# Designing a nanobody against a Tat pathway signal sequence domain protein

The target is a Tat pathway signal sequence domain protein from Coriobacteriales.

Target sequence: MGNLTRRNFVLGSLGVASMFGLAACGGNATTESQELSQEEMLEQAEELDLEAFHEMDSENEAKAKQEYDGKIFRCTAIIGDINPTYVRVGQVILGQFCNTLCVELSEDELASLSKEQEITVCGKFQYVQVESRLVDAFIVE

Starting nanobody, numbered sequentially rather than by an antibody scheme: EVQLVESGGGLVQAGGSLRLFCAASGFTFSTSIFAWLRQAPGKRREWVAMIFPGGSTLYADSVKDRFTISRDNAKNTVSLQMNSLKPEDTAIYFCAANVLINPERGLYEDHWGQGTQVTVSS

Every structure and binding effect here is computed, not measured.

## Ala96 to Asp

Q: In the starting nanobody, our first baseline, Ala96 of CDR3 rests against target Leu94. What happens when it becomes Asp?

A: The design is predicted to bind more weakly, and its position on the target is uncertain. A charge beside leucine probably loses water without gaining a partner.

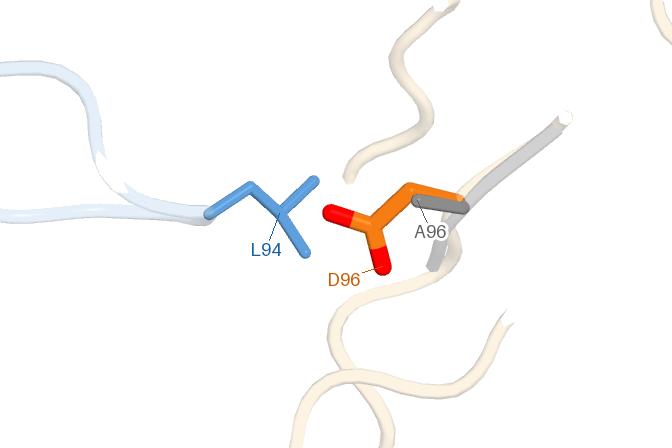
Ala96 to Asp, with the old side chain gray, the new one orange and target Leu94 blue. In every panel, a dashed line is a polar contact in that particular model; the text counts only contacts that most of the models share.

## Asn98 to Ile

Q: Asn98, in CDR3, touches target Ile93 and Leu94. How does hydrophobic Ile fare here?

A: The modelled interface deteriorates, leaving no reliable placement. Despite its greasy neighbours, this position may prefer a polar or unbranched side chain.

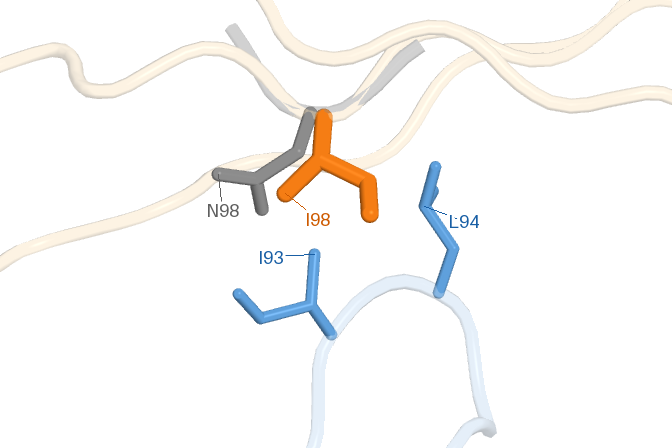
Asn98 to Ile, with target Ile93 and Leu94.

## Ala35 to Asp

Q: Ala35, in CDR1, just grazes target Leu94. What does Asp do?

A: Predicted binding is weaker, and the complex is poorly defined. A carboxylate is probably costly to bury near this hydrophobic patch.

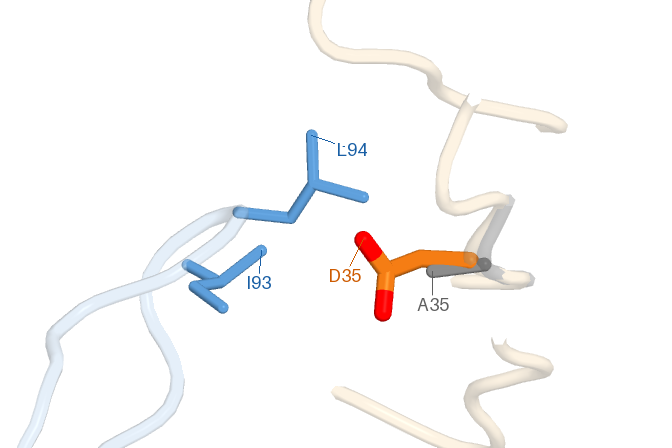
Ala35 to Asp, with target Ile93 and Leu94.

## Ile33 to Met, Ser56 to Asn, Leu58 to Ile, Ala96 to Met

Q: Binder Ile33 (CDR1) and Ala96 lean on target Ile93 and Leu94, respectively. In CDR2, Ser56 hydrogen-bonds to target Glu55 and Leu58 brushes target Cys98. What if the first two become Met, Ser56 becomes Asn and Leu58 becomes Ile?

A: The design is predicted to bind more weakly, with no trustworthy contacts to inspect. The methionines might crowd the interface, but no single mutation can be blamed.

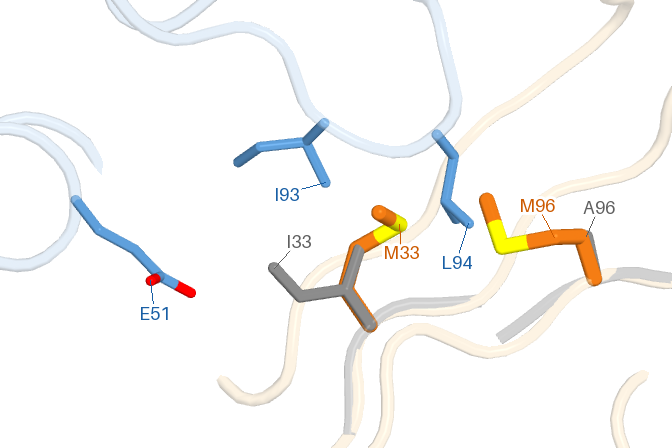
Ile33 to Met and Ala96 to Met, with target Glu51, Ile93 and Leu94.

## Ile33 to Gly

Q: Binder Ile33 lies against target Ile93. What follows when Gly removes its side chain?

A: The modelled interface deteriorates, and no clear binding arrangement emerges. Lost hydrophobic contact or a floppier loop could be responsible.

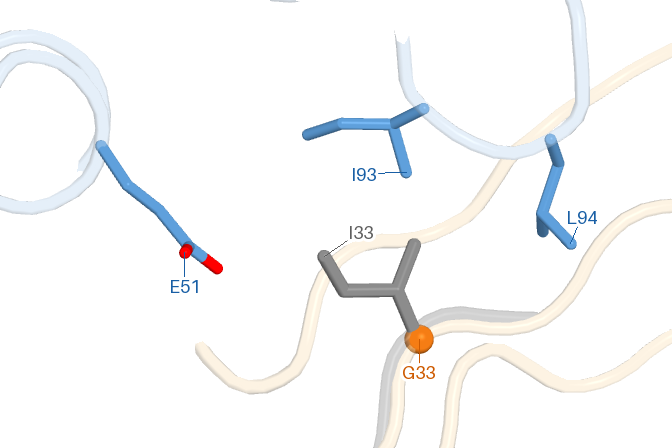
Ile33 to Gly, with target Glu51, Ile93 and Leu94.

## Asn98 to Glu

Q: Binder Asn98 sits against target Ile93 and Leu94. How does the longer, negatively charged Glu compare?

A: This design is predicted to bind more tightly and becomes the baseline. Glu98 leaves target Ile93 but still touches Leu94, hydrogen-bonds to target Thr5 and forms a salt bridge with target Arg7. Its carboxylate probably helps by reaching polar partners that Ile cannot satisfy.

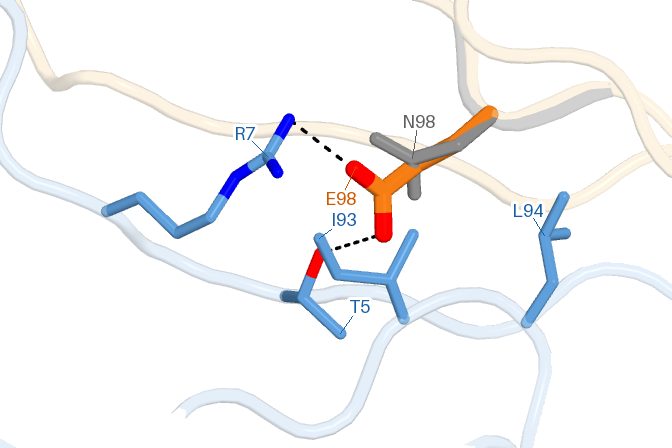
Asn98 to Glu, with target Thr5, Arg7, Ile93 and Leu94.

## Leu58 to Phe, Tyr108 to Arg, Glu109 to His, Asp110 to Ser

Q: Binder Leu58 now rests on target Cys98. In CDR3, Tyr108, Glu109 and Asp110 touch target Arg7, Leu4 and Leu94, respectively, while Tyr108 and Asp110 pair backbones with target Thr5 and Asn3. What if these four binder residues become Phe, Arg, His and Ser?

A: The modelled interface deteriorates sharply, and the nanobody cannot be placed reliably. Removing two acids and adding Arg may suit the target's arginine-bearing N-terminal segment poorly, though the mutations' effects cannot be separated.

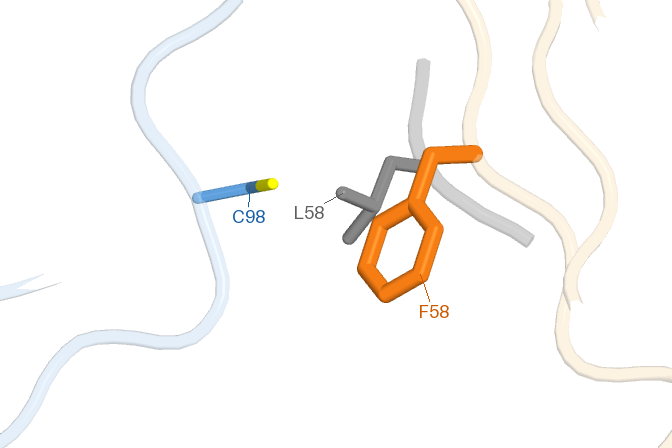
Leu58 to Phe, with target Cys98.

## Tyr108 to Trp

Q: Binder Tyr108 shares a backbone hydrogen bond with target Thr5 and leans on target Arg7. What does the larger Trp bring?

A: Weaker binding is predicted. Trp108 touches both residues and makes a backbone hydrogen bond with target Asn8, but the pairing with Thr5 disappears. Binder Glu98 gains packing against Thr5 and a salt bridge with target Arg6, yet loses target Leu94. The bulkier ring may shift the loop at a cost the new contacts cannot repay.

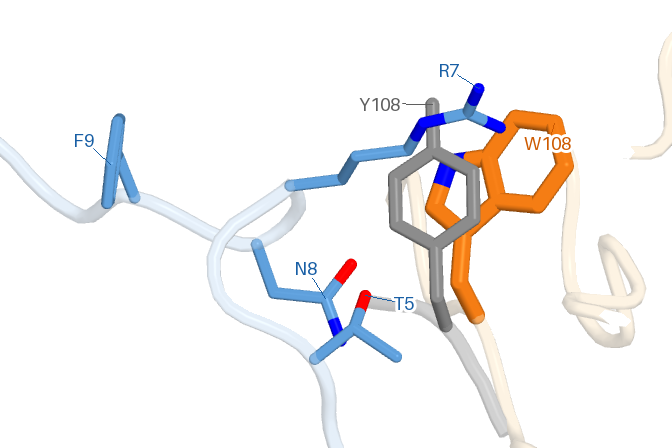
Tyr108 to Trp, with target Thr5, Arg7, Asn8 and Phe9.

## Gly55 to Gln

Q: Gly55, in CDR2, only skims target Glu55. Does Gln make a difference?

A: Predicted binding is essentially unchanged, so the baseline stays. Gln55 also scarcely reaches that glutamate, suggesting a peripheral position.

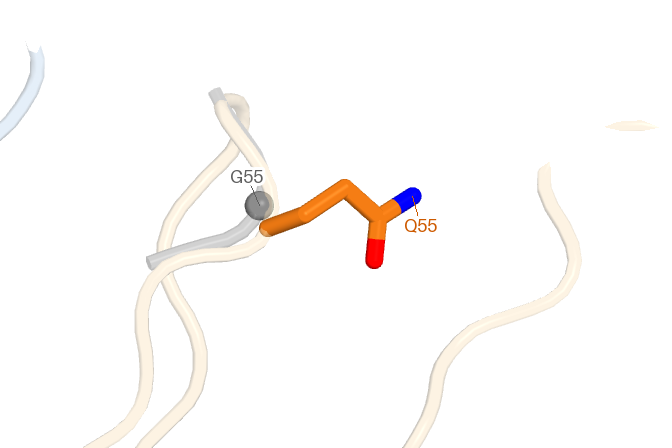
Gly55 to Gln, with no target residue near enough to draw.

## Ile33 to Pro, Pro53 to Leu, Ser56 to Val, Leu107 to Val

Q: Binder Ile33 contacts target Ile93, Pro53 (CDR2) grazes target Glu51 and Glu55, Ser56 hydrogen-bonds to that Glu55, and Leu107 (CDR3) touches target Arg6. What happens with Pro, Leu, Val and Val in their places?

A: The design is predicted to bind much more weakly, without a dependable orientation. Pro33 could distort the backbone and Val56 lacks a hydroxyl, but neither effect is isolated.

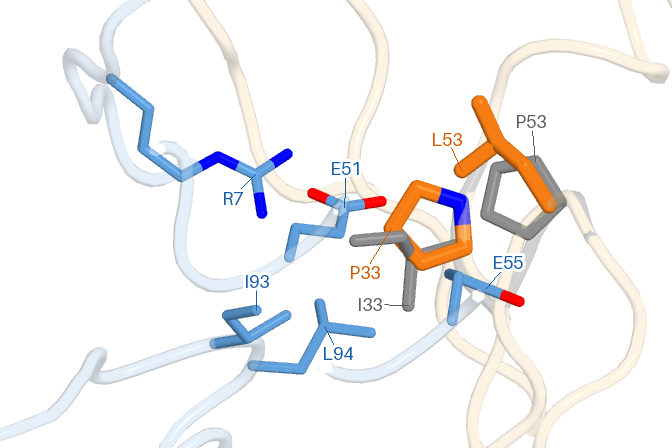
Ile33 to Pro and Pro53 to Leu, with target Arg7, Glu51, Glu55, Ile93 and Leu94.

## Leu107 to Glu

Q: Binder Leu107 lies along target Arg6. What comes of putting Glu there?

A: The modelled interface holds about level, and the mutation is not kept. Glu107 retains the contact and adds a salt bridge with Arg6, while binder Tyr108 gains a hydrogen bond to target Arg7. Binder Ser56 loses its bond to target Glu55, however, which may offset these gains.

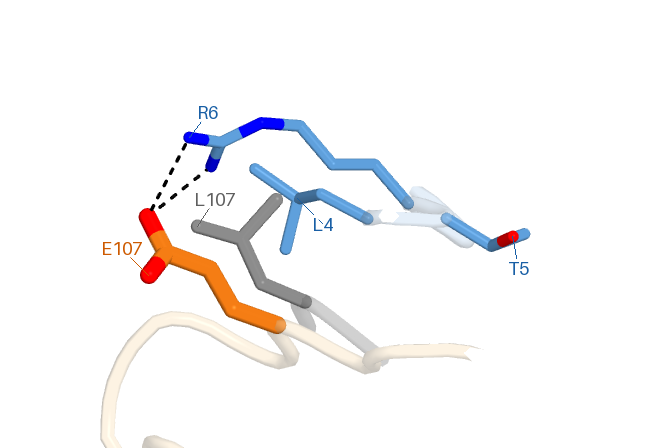
Leu107 to Glu, with target Leu4, Thr5 and Arg6.

## Ser56 to Tyr

Q: Binder Ser56 hydrogen-bonds to target Glu55. How does the much bigger Tyr fare?

A: The modelled interface improves greatly, and Tyr56 joins Glu98 in the baseline. It settles against His54, Glu55 and Ser58 on a target helix and hydrogen-bonds to target Asn99. Binder Glu98 also gains packing against target Arg7. The ring probably covers surface beyond serine's reach while still offering a hydroxyl.

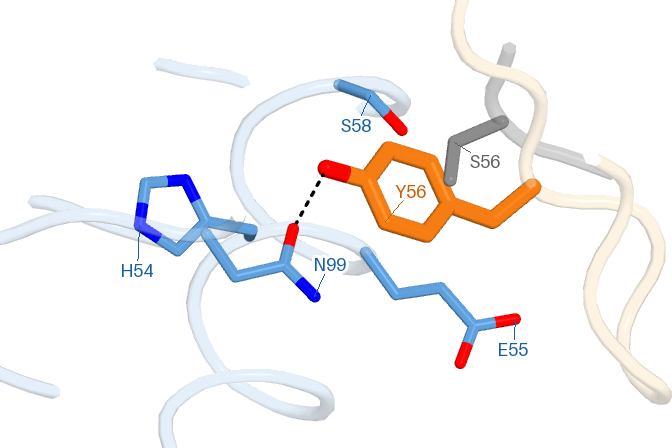
Ser56 to Tyr, with target His54, Glu55, Ser58 and Asn99.

## Pro103 to Gln

Q: Pro103, in CDR3, has no lasting contact with the target. What does Gln change?

A: Predicted binding stays about the same, and the baseline stands. Gln103 finds no consistent partner either. Binder Glu109 loses contact with target Leu4, apparently at little cost.

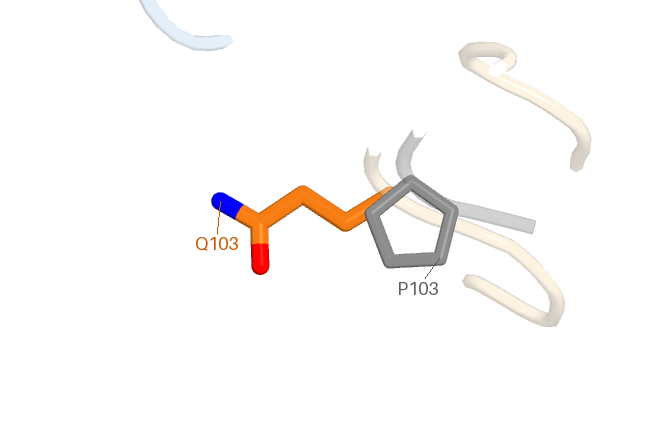
Pro103 to Gln, with no target residue close enough to show.

## Ser32 to Ala, Pro53 to Lys, Leu58 to Ile, Pro103 to Gln

Q: Binder Ser32 (CDR1) and Pro103 lack persistent target contacts, Pro53 brushes target Glu51, and Leu58 touches target Cys98. What results from combining Ala32, Lys53, Ile58 and Gln103?

A: The design is predicted to bind more tightly, and all four mutations enter the baseline. Lys53 forms a salt bridge with target Glu51, although it approaches the positive target Arg7. Ile58 keeps the Cys98 contact, Ala32 and Gln103 remain unengaged, and binder Ala35 loses its packing against target Leu94. The salt bridge is a plausible contributor, but Lys53 is never tested alone.

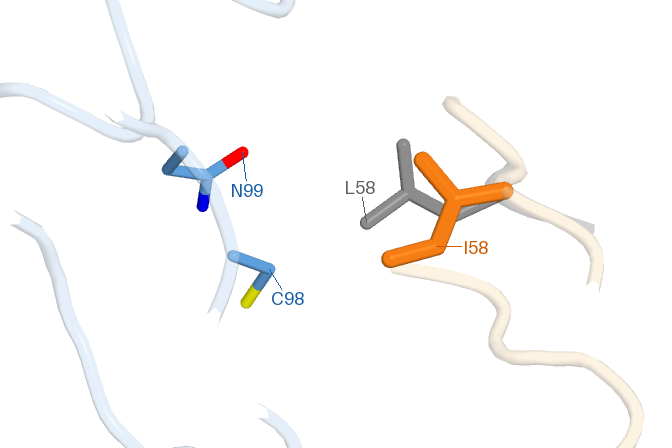
Leu58 to Ile, with target Cys98 and Asn99.

## Ala96 to Ser

Q: Binder Ala96 still rests against target Leu94. What does adding a hydroxyl, as Ser, do?

A: The modelled interface deteriorates, so Ala stays. Ser96 makes only glancing contact with that leucine. Together with the Asp result, this suggests that the position needs a nonpolar side chain.

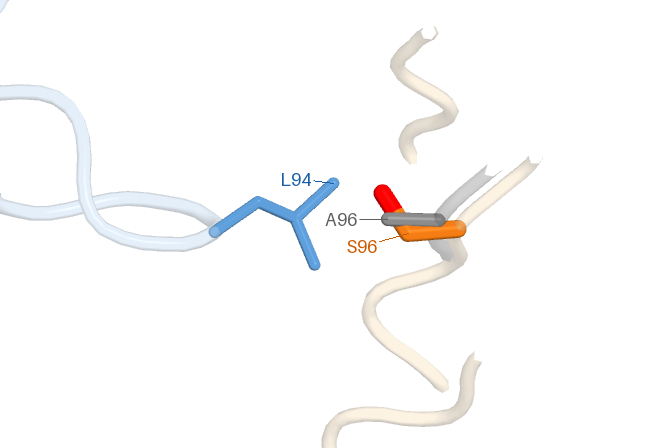
Ala96 to Ser, with target Leu94.

## What this target wants from a binder

The best design carries Ser32 to Ala, Pro53 to Lys, Ser56 to Tyr, Leu58 to Ile, Asn98 to Glu and Pro103 to Gln. It is predicted to bind much more tightly than the starting nanobody, with a confidently modelled interface.

Final sequence: EVQLVESGGGLVQAGGSLRLFCAASGFTFSTAIFAWLRQAPGKRREWVAMIFKGGYTIYADSVKDRFTISRDNAKNTVSLQMNSLKPEDTAIYFCAAEVLINQERGLYEDHWGQGTQVTVSS

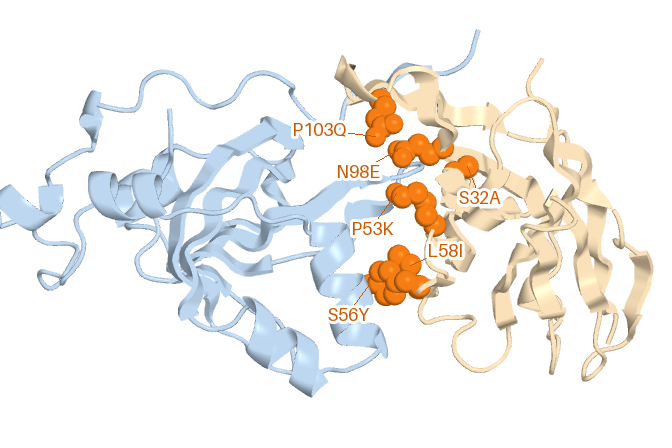
The whole final complex, with the target pale blue, the binder pale orange and mutated side chains as orange spheres.

The predictions favor a hydrophobic centre, with binder Ile33 against target Ile93 and small, nonpolar Ala96 against target Leu94. Around it, binder Trp47 and Met50 cover target Gln96, Phe52 touches target Ile93, and Ile58 meets target Cys98.

The clearest predicted gains come from an aromatic, hydrogen-bonding residue at binder position 56, facing the target helix, and an acid at 98, reaching target Arg7. A positive residue at 53, opposite target Glu51, may also help. The models further favor keeping the CDR3 backbone at Gly106, Tyr108 and Asp110 paired with target Arg7, Thr5 and Asn3.

They argue against Asp at binder position 35, Asp or Ser at 96, Gly at 33, Ile at 98 and Trp at 108. An added salt bridge, as at 107, does not by itself ensure tighter predicted binding.